Mutating an antibody Fv against an ArsR family regulator

Our target was a transcriptional regulator of the ArsR family, from the Bacteroidota/Chlorobiota group. The site spanned several helices, the loops beside them and a short stretch of strand, mixing charged, polar and aromatic side chains.

The target sequence: MNLRIATEIGKCLSNKIRFQILEWLKEPEKHFPPHETLKHFNDGVCVTYIQEKTGLSQSTISTYLTNMEKCGLLISTRHGKWSYLKRNEATIKAFTEYLT

The starting antibody Fv: VH: QVQLVQSGAEVKKPGASVKVSCKASGYTEDIYRISWVRQAPGQGIEWMGWINTEVGETNYAQKVQGRVTMTTDRSTSTAYMDLRSLRSDDTAVYYCARWFFAPDPVTGRMTYMGVWGQGTTVTVSS VL: DVVMTQSPLSLPVTLGQPASISCRSSQSLVDSYGFTFLNWFQQRPGQSPRRLIYKISNRDSGVPDRFSGSGSGTDFTLKISRVEAEDVGFYYCMQRNGDPYTFGGGTKVEIK

Co-folded model of the target and the binder:
């Protein structure tokens, strides 16, 4: 973790919805219905459920999630046609340690 | 429990504007989309658009594009739909609706739930 | 715009008998993540619409299991296994895979 990377994470988290997505993904079973195809949350939550919960357009949520992946906050896993997103705990830990 | 309470019936002349309100109660914390639809007498349901209550993002149906403005007032938990340049074929019942994830009250499992306002009748006549 | 075509427009049914309502889209309903957002709504006389089914086949909370949805691509069906008196009203399919979101023209279910 260096100042440039930490700054990009800070920019990403300055948006309330992007911050809220990270919070929901701490405990997906408390915030999202069960998946229909992938019957667990081990690889995170499908992108469509995240879009539904935020109420954002597809283009806006796609931009948000891409930014969160690029700065290292989210990990994407693909199962067939569907993408699933979870927290990158290593990056989150490194960021909080960089600030303290 | 979420409720959506809409403003009362309106009678308007062609060329006027109408502003319908939709006040949410019983639920305050999550980011939501509020959708607006209408139903002309004896007709099916027509989608008008939606607004995201957190960021103000809007999406309007082509048929009403340029005549509709959807806004929110966060301090009162109220959404508004303003339809301008009214025509007789705008006579309809206007509904707001909200969909969200919440625990099923019987089973406790997270599910996708929907709530509709009671409807607001708008009559446009000469 | 995606055109949603329902049939029949009017469906008189004997109590306790099955009913089936068809909905066809003018193009395949699949988003970039593989989902089909095909919903079914019920509107009883004098009431606001209520969602019955979302994503083709999932019943909303409190919807009786006599309602079922099926289909794929462009062809979708709502079935009522045993029609009850409270099922009288209008039924609409709706897609939200693309903008604008569009509804079918509706099917009036009535007891004959």
């Amino acid at each position: 973790m260096n100042l440039r990377i930490a700054t990009e994470i800070g920019k990403c988290l300055s948006n309330k919805i992007r911050f809220q997505i990270l919070e929901w993904l701490k405990e997906p079973e408390k915030h999202f219905p069960p998946h229909e195809t992938l019957k667990h949350f081990n690889d995170g939550v499908c992108v469509t459920y995240i879009q539904e919960k935020t109420g954002l357009s597809q283009s806006t949520i796609s931009t948000y999630l891409t930014n969160m992946e690029k700065c290292g906050l989210l990990i994407s896993t693909r199962h067939g046609k569907w993408s699933y997103l979870k927290r990158n705990e290593a990056t989150i830990k490194a960021f909080t340690e960089y600030l303290t | 429990q979420v409720q959506l309470v809409q403003s009362g019936a309106e009678v308007k002349k062609p060329g006027a504007s109408v502003k319908v309100s939709c006040k949410a109660s019983g639920y305050t914390e999550d980011i939501y989309r509020i959708s607006w639809v209408r139903q002309a007498p004896g007709q099916g349901i027509e989608w008008m658009g939606w607004i995201n209550t957190e960021v103000g993002e809007t999406n309007y149906a082509q048929k009403v594009q340029g005549r509709v403005t959807m806004t929110t007032d966060r301090s009162t938990s109220t959404a508004y739909m303003d339809l301008r340049s009214l025509r007789s074929d705008d006579t309809a019942v206007y509904y707001c609706a909200r969909w969200f994830f919440a625990p099923d009250p019987v089973t406790g499992r997270m599910t996708y739930m929907g709530v509709w306002g009671q409807g607001t009748t708008v009559t446009v006549s000469s | 715009d995606v055109v949603m075509t329902q049939s029949p427009l009017s469906l008189p049914v004997t109590l306790g008998q099955p009913a089936s309502i068809s909905c066809r889209s003018s193009q395949s309903l699949v988003d970039s993540y593989g989902f089909t957002f095909l919903n079914w709504f019920q509107q009883r006389p004098g009431q606001s619409p209520r969602r019955l089914i979302y994503k083709i086949s999932n019943r909303d909370s409190g919807v009786p299991d006599r309602f079922s949805g099926s289909g794929s691509g462009t062809d979708f069906t709502l079935k009522i296994s045993r029609v009850e008196a409270e099922d009288v009203g209008f039924y609409y399919c709706m897609q939200r895979n693309g903008d604008p979101y569009t509804f079918g023209g509706g099917t009036k279910v009535e007891i004959k």

The prefixes H: and L: mark the antibody's heavy and light chains, each numbered sequentially, and residues without a prefix belong to the target. Every structure was modelled, and every statement about binding came from a computed assessment of the interface, with nothing measured. Each design was made from the best design so far and compared with it.

1. We began with H:Ile31 to Ser and H:Met110 to Lys, and predicted affinity decreased. H:Ile31 had rested against Thr54, whereas the serine only grazed Glu52 and Lys53. H:Met110 had covered Lys30, His31 and Phe32, but the lysine reached only Lys30, hydrogen bonding to its backbone. H:Phe101 also lost Phe32 and Tyr49. Reduced nonpolar contact was a plausible cause, and both mutations were dropped.

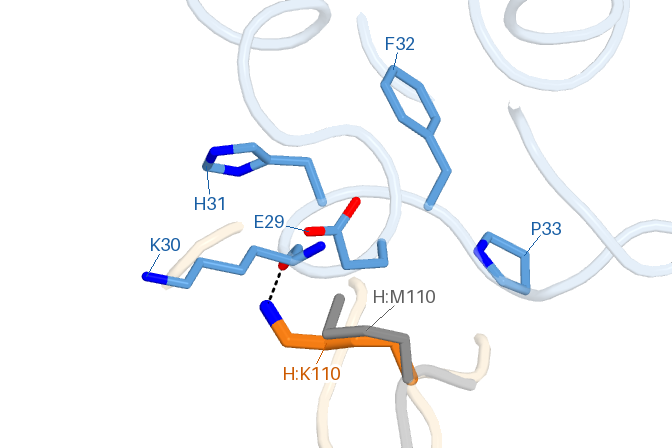
H:Met110 to Lys beside Glu29 through Pro33, with the old side chain in gray, the new one in orange and target residues in blue. Throughout, dashed lines are the polar contacts of just the one model drawn; the text follows the consensus of the predictions, so the two can differ.

2. H:Met110 to Leu, together with L:Tyr33 to Ile, scored below the starting design. The leucine traded Lys30 for Pro33, and the isoleucine lay against Thr48 and Trp82 where the tyrosine had met Val47. Again H:Phe101 lost Phe32 and Tyr49, suggesting that the flexible methionine helped seat this part of CDR-H3, though neither design tested it alone.

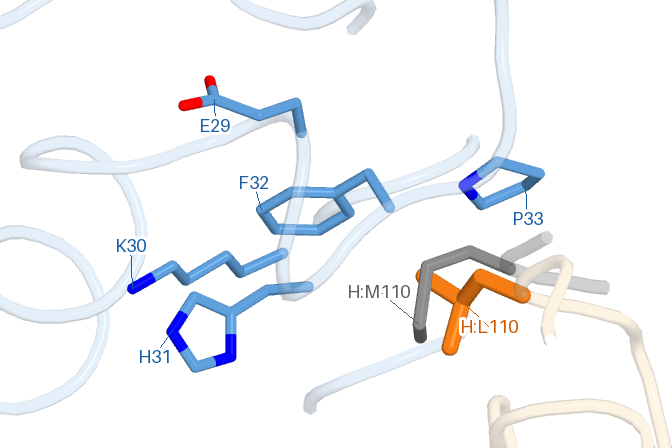
H:Met110 to Leu, with Lys30, His31, Phe32 and Pro33.

3. With H:Ile31 to Val and L:Asn58 to Tyr, predicted affinity held steady. The valine kept Thr54 and added Ile17, while the tyrosine preserved the hydrogen bond to Glu36 and leaned against that residue. Both positions retained their roles, and the starting design stayed in place.

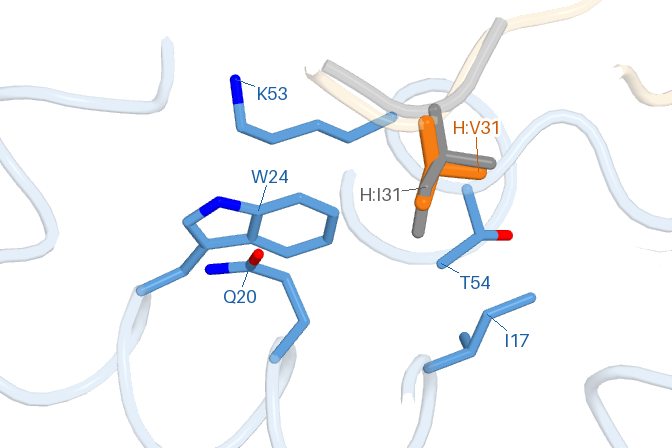
H:Ile31 to Val, with Ile17, Gln20, Trp24, Lys53 and Thr54.

4. L:Ser32 to Arg scored level with the starting design. The serine had only brushed Gln58, and the arginine merely skimmed Gln58 and Lys81. At this edge of the interface, the longer side chain apparently found no useful partner.

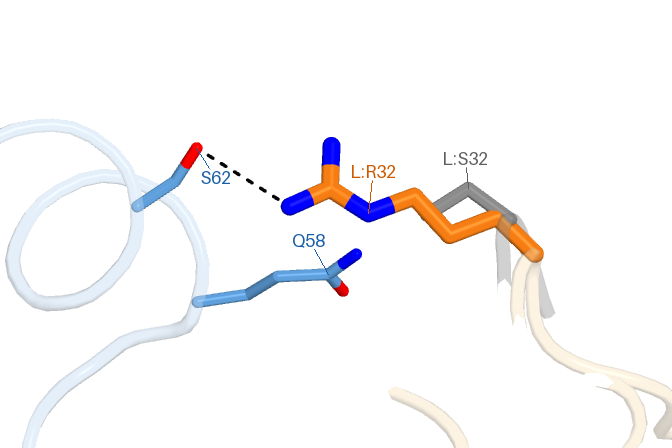
L:Ser32 to Arg, near Gln58 and Ser62.

5. Changing L:Tyr33 to Phe left predicted affinity essentially unchanged. Either ring sat against Val47, so the tyrosine's hydroxyl seemed to contribute little.

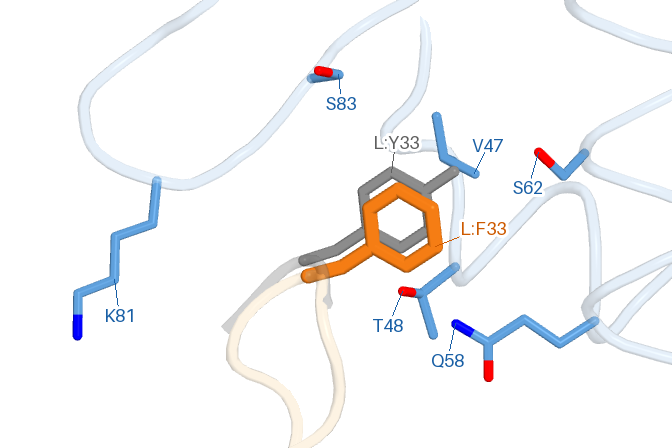
L:Tyr33 to Phe, with Val47, Thr48, Gln58, Ser62, Lys81 and Ser83.

6. L:Phe37 to Ile also scored about the same. The phenylalanine had touched Thr48, while the smaller isoleucine made no consistent contact with the target. That contact therefore looked dispensable, but removing it offered no gain.

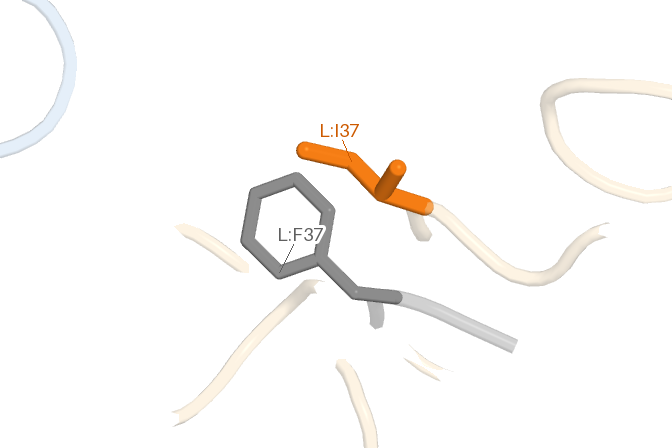
L:Phe37 to Ile, with the old binder laid onto the new pose and no target residue close enough to draw.

7. For H:Glu57 to Asn with L:Phe35 to Asn, predicted affinity decreased sharply, and the complex could not be modelled reliably. H:Glu57 had hydrogen bonded to Thr60 and to both the backbone and side chain of Ser57. L:Phe35 had nestled against Cys46, Thr48 and Trp82. A shorter, neutral amide might have broken the polar network, or losing the ring might have mattered, and we could not separate the two.

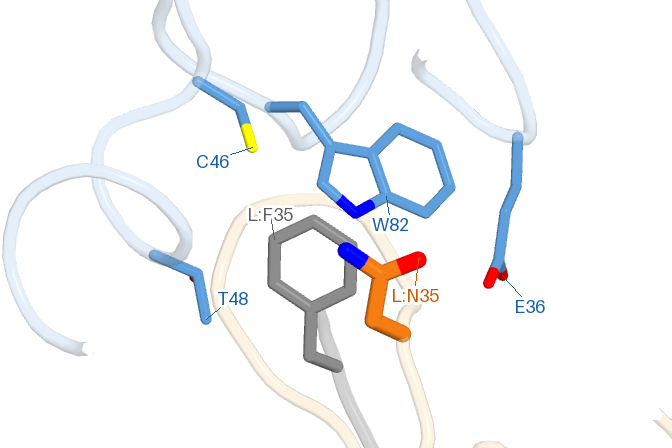
L:Phe35 to Asn, with the variant laid onto the earlier design's pose beside Glu36, Cys46, Thr48 and Trp82.

8. H:Glu54 to Lys, paired with L:Gly34 to Gln, scored below the starting design. The glutamate had formed a salt bridge with Lys16 and touched Ile17, whereas the lysine hardly reached Lys16. H:Glu57 also lost its hydrogen bonds to Thr60 and the Ser57 backbone. L:Gly34 had been marginally near Lys81 and Trp82, and the glutamine found no lasting contact. The charge reversal was the likelier cause, although it was not isolated.

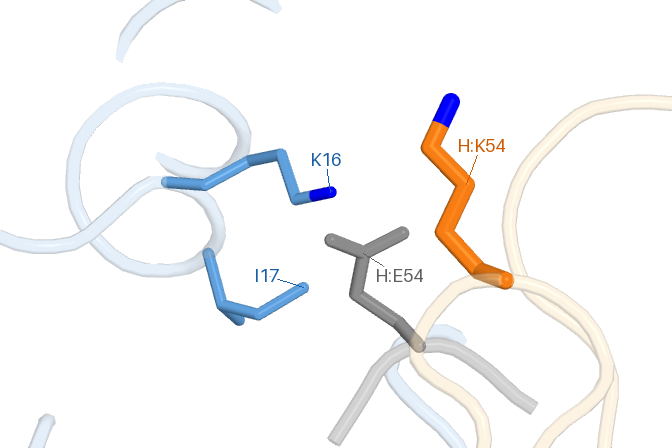
H:Glu54 to Lys, with Lys16 and Ile17.

9. Combining H:Arg33 to Tyr with L:Gly34 to Gln produced a large decrease in predicted affinity and no trustworthy binding geometry. The arginine had hydrogen bonded to the backbone of Gly55 and Leu56. Its guanidinium group suits exposed backbone carbonyls, and a tyrosine could hardly reproduce that arrangement. Still, the glutamine, present in the previous design too, may have shared the blame.

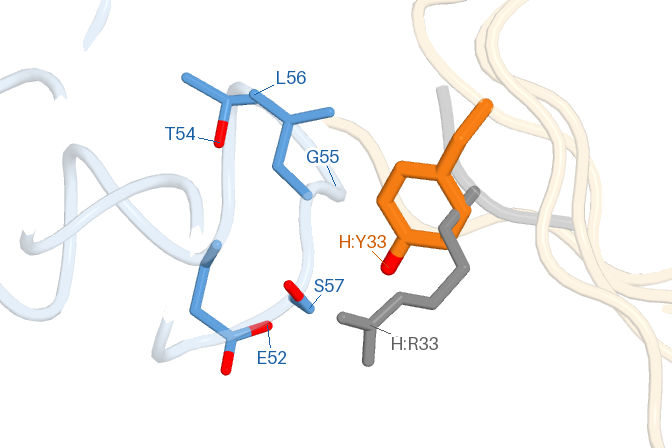
H:Arg33 to Tyr, with Glu52 and Thr54 through Ser57.

10. Predicted affinity decreased with H:Asp30 to Arg and L:Lys55 to Ile. The aspartate had scarcely met Lys53, but the arginine put a positive charge near Lys16. L:Lys55 had made a salt bridge with Glu36 and a hydrogen bond to Tyr49, which the isoleucine replaced with nonpolar contact against Thr48 and Tyr49. Both mutations plausibly worsened the charge match, so we still held the starting design.

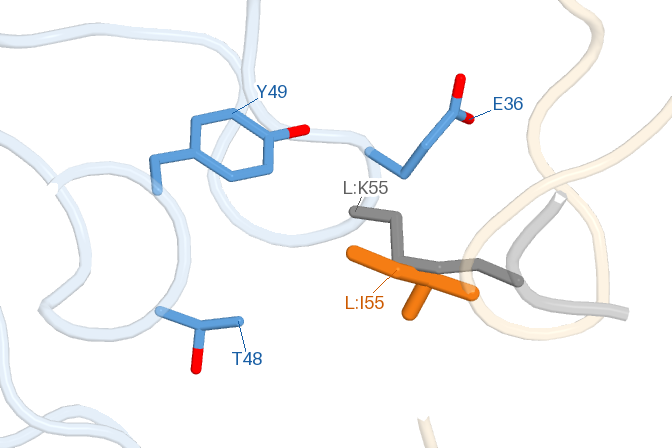
L:Lys55 to Ile, with Glu36, Thr48 and Tyr49.

11. H:Asn52 to Ser, together with L:Phe35 to His, scored above the starting design. Locally, both lost contacts. The serine gave up the asparagine's hydrogen bonds to the Thr54 and Gly55 backbone, and the histidine kept Thr48 but not Cys46 or Trp82. Elsewhere, however, H:Asp30 gained a salt bridge with Lys16, H:Ile31 reached that same lysine, and H:Val55 settled against Leu56. The heavy chain may have seated more closely, and both mutations were carried forward.

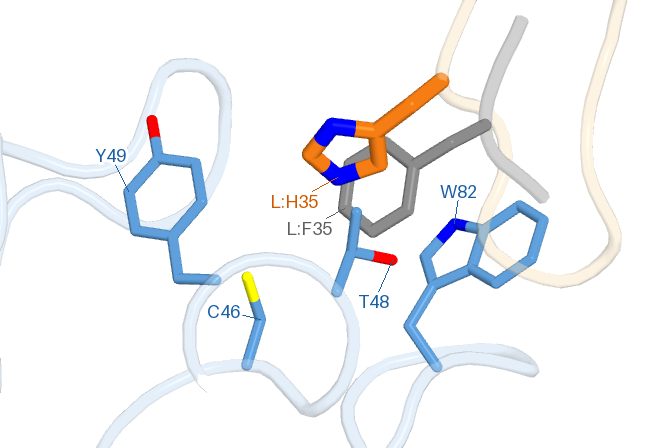
L:Phe35 to His, with Cys46, Thr48, Tyr49 and Trp82.

12. L:Asp31 to Asn scored on a par with the new best design so far. The aspartate's faint contact with Thr48 disappeared, and its charge seemed to matter little in this setting. We kept the aspartate.

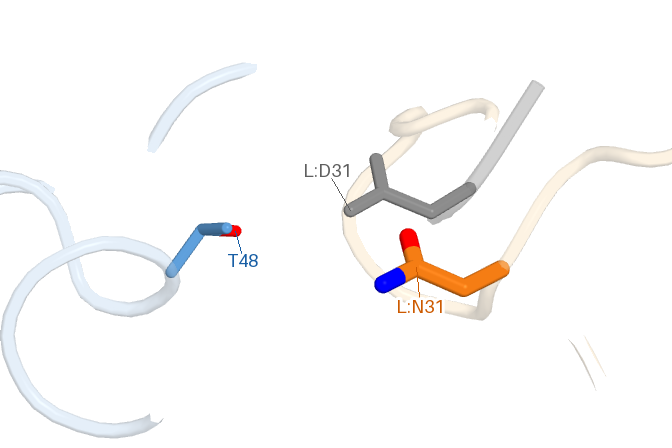
L:Asp31 to Asn, near Thr48.

13. With H:Ser52 to Arg and L:His35 to Arg, predicted affinity decreased steeply, leaving no dependable model of the complex. The serine had sat just within reach of Gly55 and Leu56, and the histidine against Thr48. A long, charged side chain may have been too much for either position, but the pair did not reveal which.

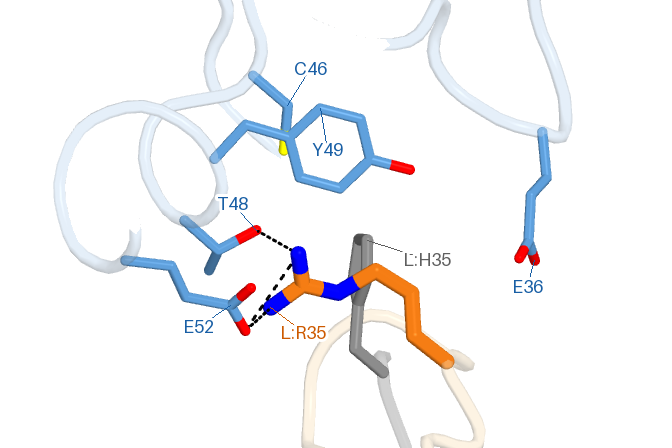
L:His35 to Arg, with Glu36, Cys46, Thr48, Tyr49 and Glu52.

14. L:Tyr33 to Asp increased predicted affinity. Where the tyrosine had simply rested on Val47, the aspartate hydrogen bonded to the backbone of Val47 and Thr48 and to the Thr48 side chain. It also lay against Thr48 and Trp82, and its own backbone bonded to Trp82. Nearby, L:Asp31 gained a hydrogen bond to Thr48 and L:His35 reached Cys46 and Tyr49, although L:Ser32 lost its bond to Gln58. A short carboxylate suits exposed backbone amides at the start of a helix, which may explain the gain. This became the best design so far.

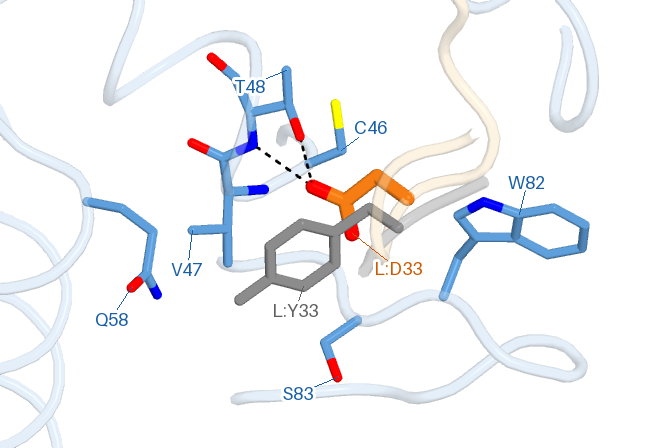
L:Tyr33 to Asp, with Cys46, Val47, Thr48, Gln58, Trp82 and Ser83.

15. H:Arg109 to Lys with L:His35 to Phe made no appreciable difference to predicted affinity. The arginine's slight contact with Pro34 vanished. The restored phenylalanine kept Cys46 and Thr48 but lost Tyr49, and L:Asp33 lost its bond to the Val47 backbone. Either ring seemed acceptable at L:35, and the histidine stayed.

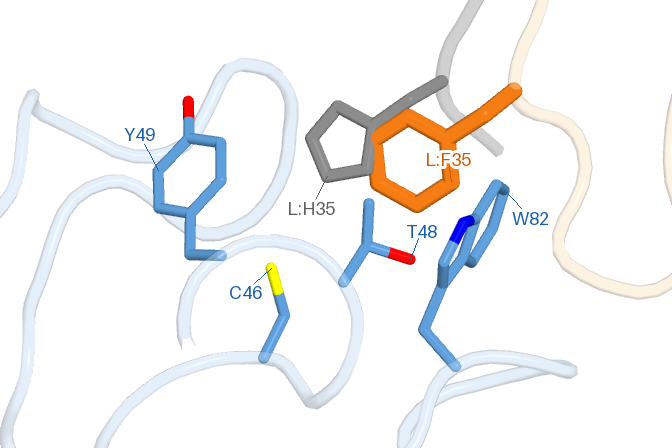
L:His35 to Phe, with Cys46, Thr48, Tyr49 and Trp82.

16. Reverting H:Ser52 to Asn scored level with the best design so far. The hydrogen bonds to the Thr54 and Gly55 backbone returned, while H:Val55 lost Leu56, perhaps an even trade. We kept the serine. Since undoing either mutation of design 11 cost little in this background, neither could be credited with that earlier gain.

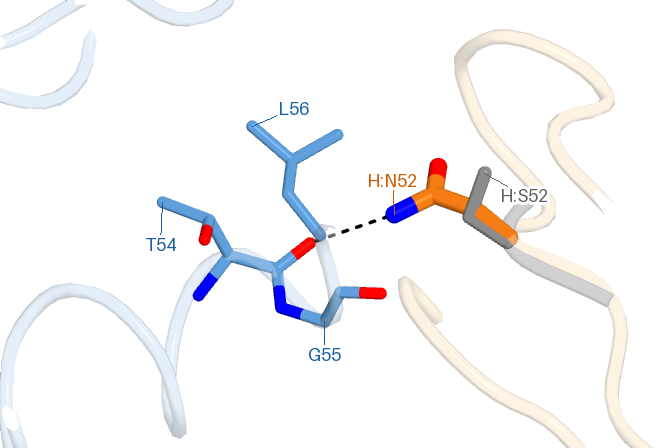
H:Ser52 to Asn, with Thr54, Gly55 and Leu56.

17. Predicted affinity stayed about the same after H:Thr111 to Val and L:Gly34 to Arg. Threonine and valine alike only grazed Pro33. The arginine lay against Thr37 and Trp82, where the glycine had made little contact. L:Asp33 exchanged its bonds to Val47 and Thr48 for contact with the target's His35 and a bond to the Glu36 backbone, while L:Ser32 bonded to Thr48. The loop apparently had another, comparable arrangement, which we did not adopt.

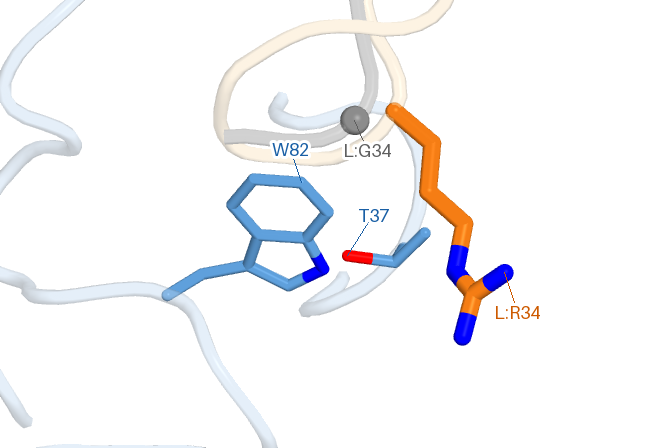
L:Gly34 to Arg, with Thr37 and Trp82.

18. H:Asp30 to Trp scored neither above nor below the best design so far. The salt bridge with Lys16 gave way to a broad ring against Lys16, Ile17 and Gln20, with a hydrogen bond to Gln20. Meanwhile, H:Ile31 lost Lys16 and Gln20, and H:Glu54 lost its close fit against Lys16. The tryptophan seemed to take over its neighbors' contacts with no net benefit.

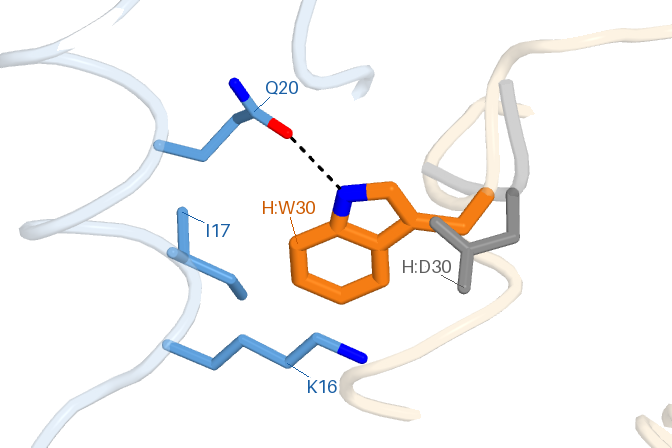
H:Asp30 to Trp, with Lys16, Ile17 and Gln20.

The best overall was design 14, carrying H:Asn52 to Ser, L:Phe35 to His and L:Tyr33 to Asp. Its predicted affinity was far above that of the start, and its interface was modelled with confidence.

The final sequences: VH: QVQLVQSGAEVKKPGASVKVSCKASGYTEDIYRISWVRQAPGQGIEWMGWISTEVGETNYAQKVQGRVTMTTDRSTSTAYMDLRSLRSDDTAVYYCARWFFAPDPVTGRMTYMGVWGQGTTVTVSS VL: DVVMTQSPLSLPVTLGQPASISCRSSQSLVDSDGHTFLNWFQQRPGQSPRRLIYKISNRDSGVPDRFSGSGSGTDFTLKISRVEAEDVGFYYCMQRNGDPYTFGGGTKVEIK

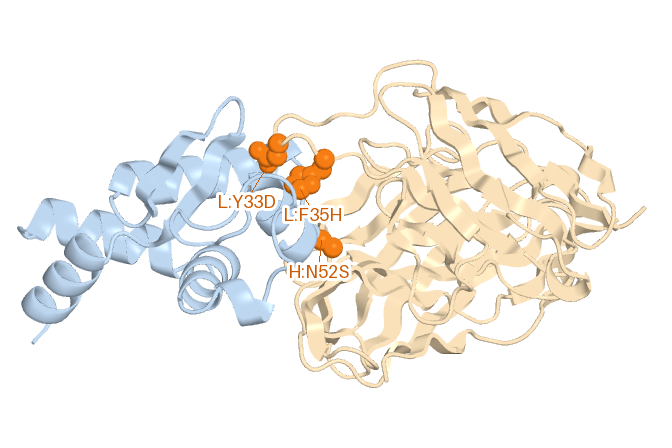
The whole final complex, with the target in pale blue, the binder in pale orange and the side chains that differ from the start as orange spheres.

So what did this target want? The predictions favored a short acidic residue at L:33, able to hydrogen bond around Val47 and Thr48, and this was the only gain traced to a lone mutation. Beside it, they favored a ring at L:35, either histidine or phenylalanine.

They also favored matched charges, with H:Glu54 and H:Asp30 facing Lys16, H:Glu29 facing Lys53, L:Lys55 facing Glu36 and L:Arg96 facing Glu52, although tryptophan served equally at H:30. H:Arg33 and H:Glu57 supplied the hydrogen bonds along Gly55 through Thr60, with serine or asparagine fitting at H:52. Nonpolar contact came from isoleucine or valine at H:31, and from H:Phe101 and H:Met110 around Phe32.

The predictions argued against adding positive charge near Lys16, placing arginines at H:52 and L:35, and replacing H:Arg33, H:Glu57, L:Lys55 or H:Met110. Those warnings all came from paired mutations, so each remained an inference about its individual position.